User: The target is a bacterial pentapeptide repeat-containing protein: MVVILNKKSAPTKTSLMARKAIDEDEDEEDEDFSDEEEEEEGISEMRSSEIDSDEAKPKTLTRKEAIDILQTTRDFSKMDFRKANLAKLDFSNCNFETSNLSYVNFKDSNLEGCNFTNASLWNANLEGANLTRANLEDADLDYTKLRGAILYRANVRRATLPTDLIPREEILRSINEGTKVNR

The starting minibinder is: QELTEAEYRRRIAELKQLLSESMKSDKPLTNAEWIAVMQAIKELRRRLKRVRRRARGVSDDEDPDDFDDDDLQ

Predicted complex (target, then binder):
Amino acid sequence: MVVILNKKSAPTKTSLMARKAIDEDEDEEDEDFSDEEEEEEGISEMRSSEIDSDEAKPKTLTRKEAIDILQTTRDFSKMDFRKANLAKLDFSNCNFETSNLSYVNFKDSNLEGCNFTNASLWNANLEGANLTRANLEDADLDYTKLRGAILYRANVRRATLPTDLIPREEILRSINEGTKVNR
Amino acid sequence: QELTEAEYRRRIAELKQLLSESMKSDKPLTNAEWIAVMQAIKELRRRLKRVRRRARGVSDDEDPDDFDDDDLQ
Repeated sequence: MVVILNKKSAPTKTSLMARKAIDEDEDEEDEDFSDEEEEEEGISEMRSSEIDSDEAKPKTLTRKEAIDILQTTRDFSKMDFRKANLAKLDFSNCNFETSNLSYVNFKDSNLEGCNFTNASLWNANLEGANLTRANLEDADLDYTKLRGAILYRANVRRATLPTDLIPREEILRSINEGTKVNR
Repeated sequence: QELTEAEYRRRIAELKQLLSESMKSDKPLTNAEWIAVMQAIKELRRRLKRVRRRARGVSDDEDPDDFDDDDLQ
């Protein structure tokens, strides 16, 4: 029944608030921004059905769970590590695509070669982190702390970088020359 | 149809406030909700950049990113 597909995507309360903020701007913009993308990936429901979906609070993952993943798949994609303390760990070549890493502590961690495509690093602490060759395409690094970090050959295409806090030229110098960010 | 730069900035600030207050709340946003707000902020930033480029006479066909691809590799 085609009608059923049209009814399965009930947006969350926050998704409605985000749309309301945009819709007052646009009135009748494209429906593609409805965040049902997670529902599309939820088609492999065996992942979401394996977990008790009746959680009252957001389930965020811990440092211990991150260490377990480092020793197995090294795949952190689409996971929620908000506020986790992930300092001084070696995540080299890990996959963080589309992960929620807002407020995470990555201080002095090795993030070389990591995939952060579409990840949220909003308010993360990246001080002293090694982001050499990291893919930050479409990532949100607004309000990140970057003092001492190295961005040598990082891909920052369409990334939101904390250029209100750190001069654009400083970030570019780190990308091109491998210097430590001095802010 | 497009808003002013100031109006886009205001709406982005409101969404950022929502994220900030969520971190202090006893009822924080779920991961899906957080991502939805971040995507809304990202879209508003794209529109803000477009408005700024048009105000300066720069074509929208140019890459709206803040960094030149030639500088990245």

Model: All structures and mutation effects here are inferred from computer predictions rather than measured.

User: Do N31E, V37I and E43I together disrupt association with the target?

Model: Yes, predicted association is severely disrupted. Binder Asn31 normally rests against target Asp80 and hydrogen-bonds to Asn100, while Val37 and Glu43 make little or no contact. The variant has no reliable pose. Glutamate might repel Asp80, but this step cannot separate the mutations.

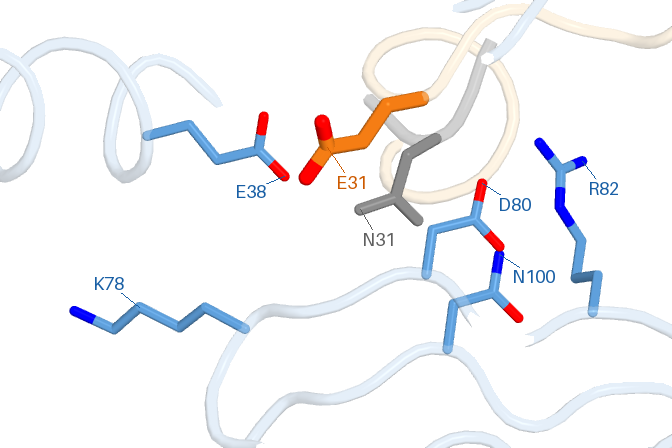
N31E overlaid on the earlier pose near target Asp80, Arg82 and Asn100, with the old side chain gray, the new orange and target residues blue. The close-ups each come from a single predicted structure, whose polar contacts are dashed; the description keeps to bonds found in a majority of the models.

User: How does M38E alter the interaction?

Model: The predicted interaction is essentially unaltered. Binder Met38 packs against target Trp122 and Asp140. Glutamate instead hydrogen-bonds to Ser120 but brings negative charge near Asp140, so gains and losses may cancel. The baseline stays.

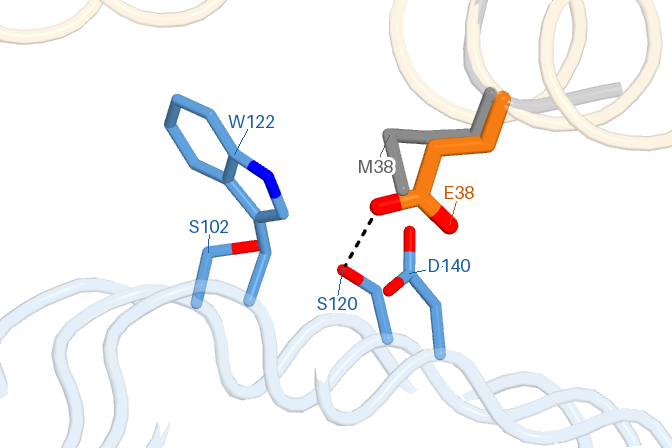
M38E with target Ser120, Trp122 and Asp140.

User: Is D69E likely to strengthen binding?

Model: No, it is predicted to be neutral. Asp69, in the binder's tail, forms a salt bridge with target Arg157, whereas the longer glutamate finds no lasting partner. That bridge seems dispensable, and the baseline is unchanged.

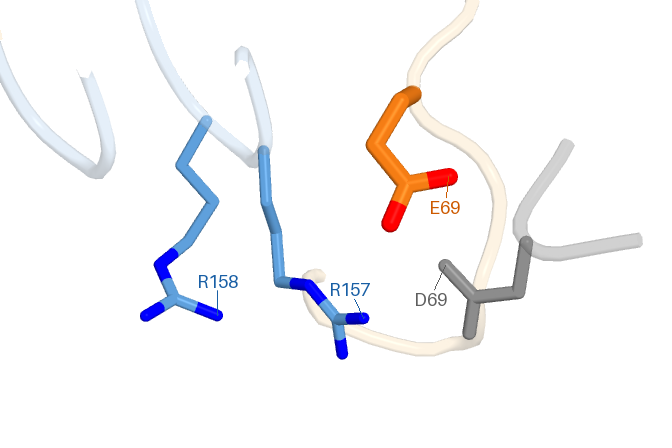
D69E near target Arg157 and Arg158, with the old binder overlaid on the new pose.

User: Does F67D disrupt association?

Model: No, modelled association is about the same. Binder Phe67 lies against target Leu161, Arg168, Ile171 and Leu172, a largely hydrophobic patch that aspartate abandons. Binder Leu72 moves onto Leu161 and Arg168, perhaps compensating. Phe67 stays.

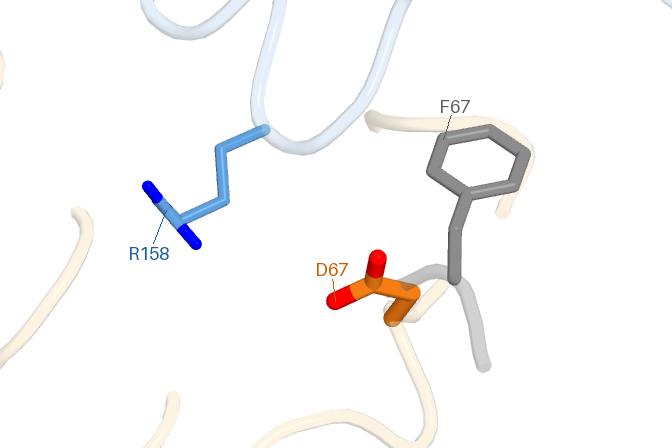
F67D near target Arg158, with the old binder overlaid on the new pose.

User: What does W34F do to the interaction?

Model: The predicted interaction is enhanced. Trp34, on the binder's second helix, packs against target Arg82, Ser102, Tyr103 and Trp122 and hydrogen-bonds to Ser102. Phenylalanine gives up that bond and the Tyr103 contact, but the binder resettles: its Met23 gains contacts with target Arg82 and Lys83, and its Ile35 with Asn100. The smaller ring may let these neighbours fit better. This becomes the baseline.

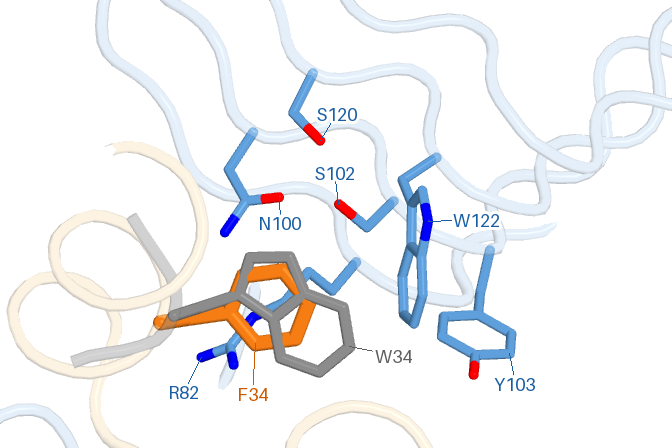
W34F among target Arg82, Ser102, Tyr103 and Trp122.

User: Is Y8K likely to strengthen binding?

Model: No, the prediction is neutral. In this baseline Tyr8, on the binder's first helix, has no persistent target contact, and neither does lysine. The tail gains hydrogen bonds as the pose shifts, without a net benefit, so the mutation is dropped.

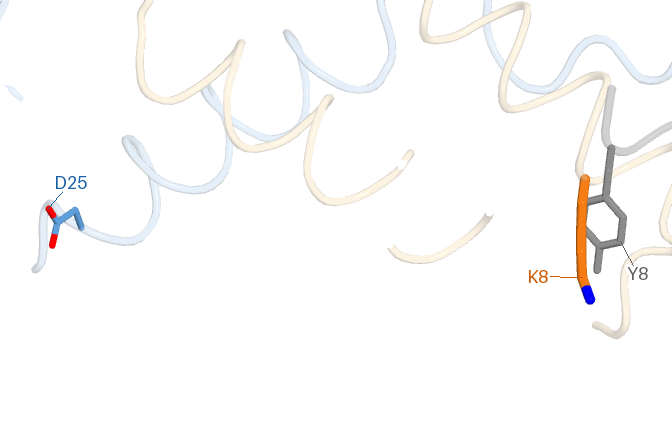
Y8K near target Asp25.

User: Do L19H, S20R and D61Y disrupt association?

Model: Yes, predicted association falls sharply. Binder Leu19 packs on target Trp122, while histidine instead hydrogen-bonds to Ser102 and Ser120. Arginine, replacing the barely engaged Ser20, reaches Trp122 and forms salt bridges with Asp140 and Asp142. Binder position 61 makes no steady contact either way.

Meanwhile, binder Lys16 loses its packing on target Trp122 and Tyr143 and its bridge to Asp142. The new contacts may displace better ones, though no single mutation can be blamed.

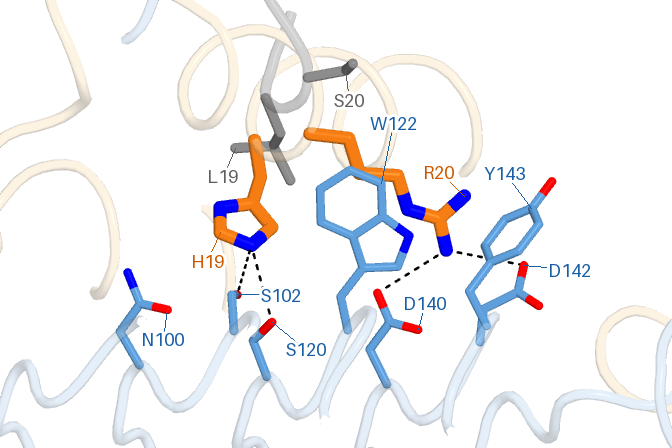
L19H and S20R near target Ser102, Ser120, Trp122, Asp140 and Asp142.

User: How do L3Y, F34Y and Q39N alter the interaction?

Model: The predicted interaction is greatly diminished, leaving no dependable pose. Binder Leu3 has no steady contact and Gln39 only grazes target Asn118, whereas Phe34 nestles among Arg82, Ser102 and Trp122. An added hydroxyl might fit poorly there, but its effect is not isolated.

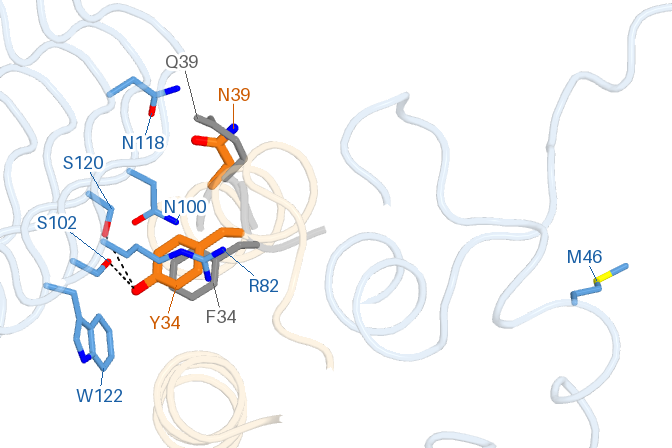
F34Y and Q39N near target Arg82, Ser102, Asn118 and Trp122.

User: Is N31K likely to strengthen binding?

Model: No, it is predicted to weaken it greatly, with no credible pose remaining. This mutation alone removes the asparagine that touches target Asp80 and hydrogen-bonds to Asn100. Both glutamate and lysine variants fare badly, suggesting that the site needs a short, neutral, polar side chain more than either charge.

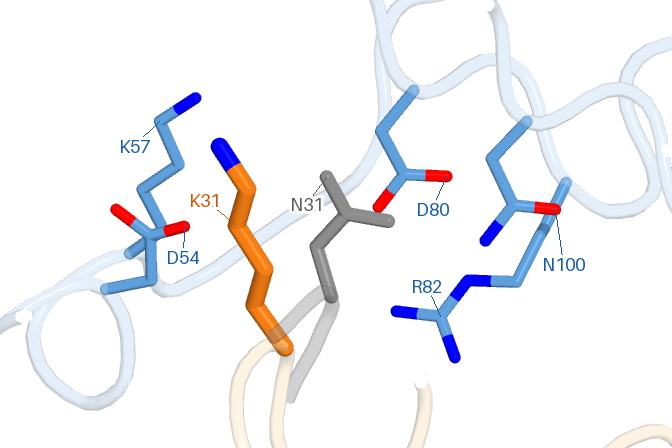
N31K overlaid on the earlier pose near target Asp80, Arg82 and Asn100.

User: Do R11M, R45F and D71S disrupt association?

Model: Yes, modelled association is heavily disrupted. Binder Arg11 pairs with target Glu24 and hydrogen-bonds to the Ala21 backbone, while Arg45 bridges Asp140 and Asp142 and packs on Thr160. Their nonpolar replacements only brush the target, and binder position 71 is marginal before and after. Losing these charge pairs is a plausible cause, though each arginine's share is unknown.

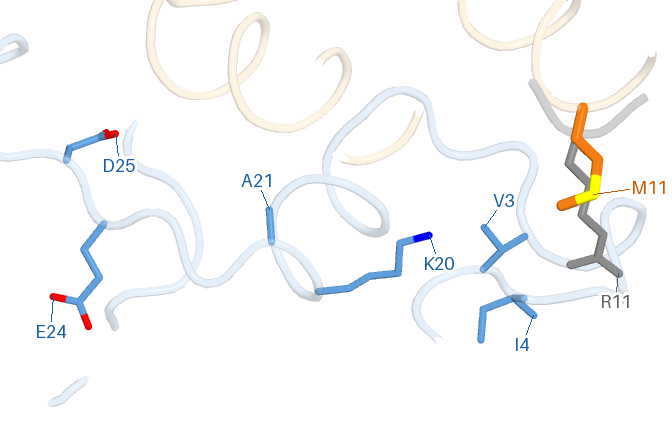
R11M near target Ile4, Ala21 and Glu24.

User: What effect do L3I, M38Y and F67L have?

Model: The predicted interaction is much diminished, and no pose is trustworthy. Binder Leu3 has no steady contact, Met38 lies on target Trp122 and Asp140, and Phe67 covers the patch around Leu161. Since position 67 earlier tolerates aspartate, crowding by tyrosine at 38 is a reasonable but unproven suspect.

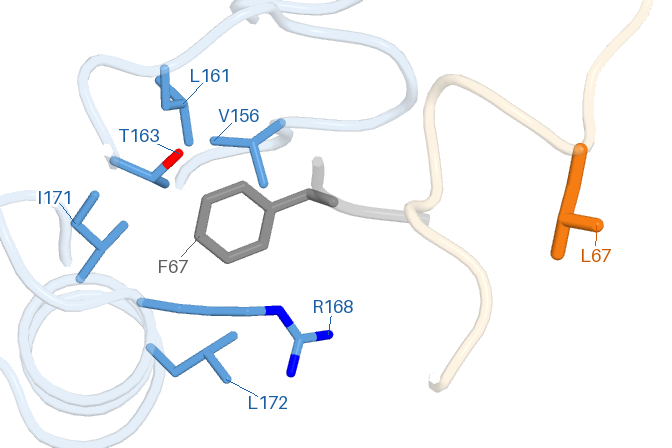
F67L overlaid on the earlier pose near target Leu161, Arg168, Ile171 and Leu172.

User: Is L72G likely to strengthen binding?

Model: Yes, stronger binding is predicted. Binder Leu72 only skims target Val156, and glycine only skims Asp164. However, the tail repositions: the backbone of binder Asp68 hydrogen-bonds to the backbones of target Ala159 and Leu161, and that of Phe67 bonds to Arg168. Glycine's flexibility may help, although similar Asp68 bonding appears in variants that bring no gain. L72G joins W34F in the baseline.

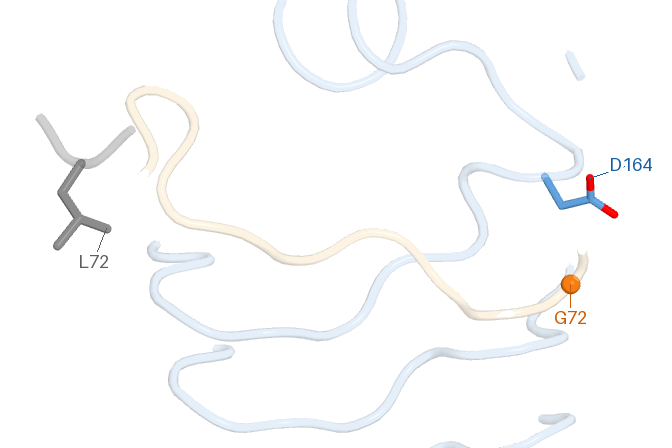
L72G near target Asp164, with the old binder overlaid on the new pose.

User: Do N31K, F34W and M38H disrupt association?

Model: Yes, predicted association drops steeply, with no reliable pose. These replace the binder's contacts with target Asp80 and Asn100, its ring against Arg82, and its methionine on Trp122. N31K is damaging alone and W34F is favourable, so reversing the latter probably adds to the loss. Histidine's role is unclear.

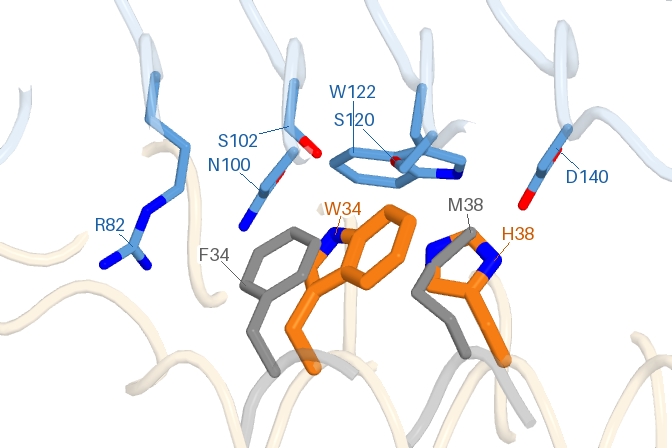
F34W and M38H near target Arg82, Ser102, Trp122 and Asp140.

User: How do Q1D, F34W and M38V alter the interaction?

Model: The modelled interaction is greatly diminished. Binder position 1 loses only a glancing contact with target Asp23. Tryptophan regains its hydrogen bond to Ser102, but binder Ile35 comes off Asn100. Valine, shorter than Met38, loses the packing on target Trp122 and hardly reaches Asp140. Poorer packing along the second helix may explain the combined result.

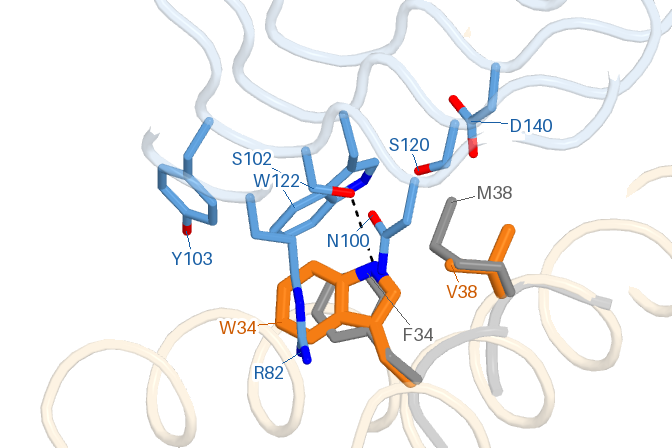
F34W and M38V near target Asn100, Ser102, Trp122 and Asp140.

User: Are Q1S, I35M and R47E likely to strengthen binding?

Model: Yes, that is the prediction, and all three enter the baseline. Binder Met35 keeps isoleucine's contact with target Asn100 and extends to Ser120. As the pose shifts, binder Met38 also reaches Ser120, and Arg45 hydrogen-bonds to Thr160. Ser1 and Glu47 have no steady partners, so the faint Asp23 contact and Arg47's hold on target Ile22 disappear. Better seating on the repeat surface may outweigh those losses, but the credit cannot be divided.

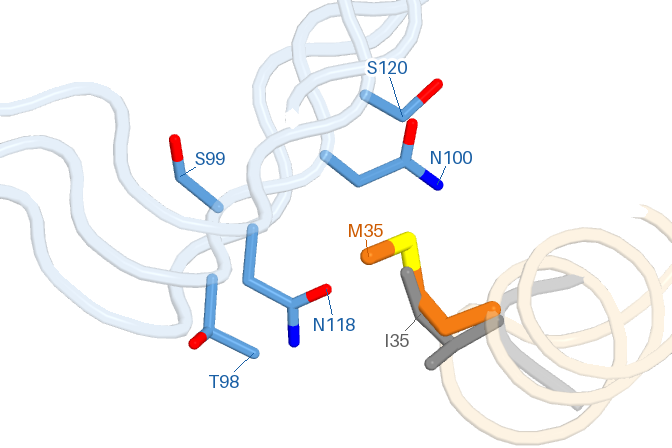
I35M near target Asn100 and Ser120, with the old binder overlaid on the new pose.

User: Which design is best overall?

Model: The one carrying Q1S, W34F, I35M, R47E and L72G, which has a confidently modelled interface and is predicted to bind far better than the start: SELTEAEYRRRIAELKQLLSESMKSDKPLTNAEFMAVMQAIKELRRELKRVRRRARGVSDDEDPDDFDDDDGQ

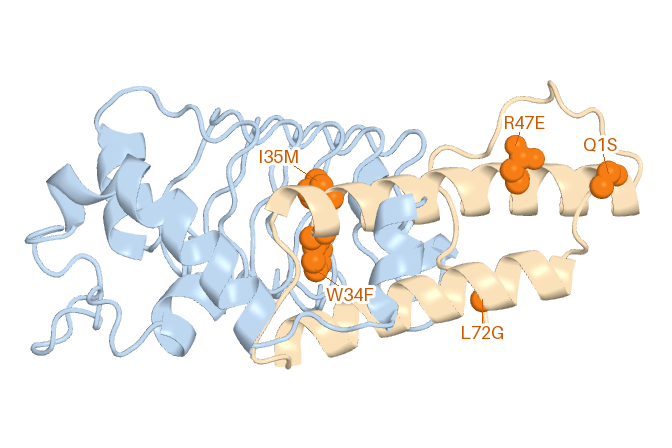
The final complex, with the target pale blue, the binder pale orange and the mutated side chains as orange spheres.

User: What does this target want from a binder?

Model: The predictions favor a well-packed core: phenylalanine at binder position 34 among target Arg82, Ser102 and Trp122, flanked by flexible nonpolar residues at 19, 23, 35 and 38, although 38 also tolerates glutamate. Binder Asn31 supplies a compact hydrogen-bonding group for target Asn100. Positive side chains at 16 and 45 pair with the acidic patch of target Asp140 and Asp142, while binder Lys42 hydrogen-bonds to Asn118.

The binder's tail is more forgiving. With glycine at 72, it runs along target Arg158 to Asp164 through backbone hydrogen bonds, and its Phe67 covers a hydrophobic patch without appearing essential.

The predictions argue against long charged residues at binder position 31 and tryptophan at 34. Less certainly, because these mutations come in groups, they discourage tyrosine at 34, rings or valine at 38, removing Arg45, and polar additions that displace Lys16.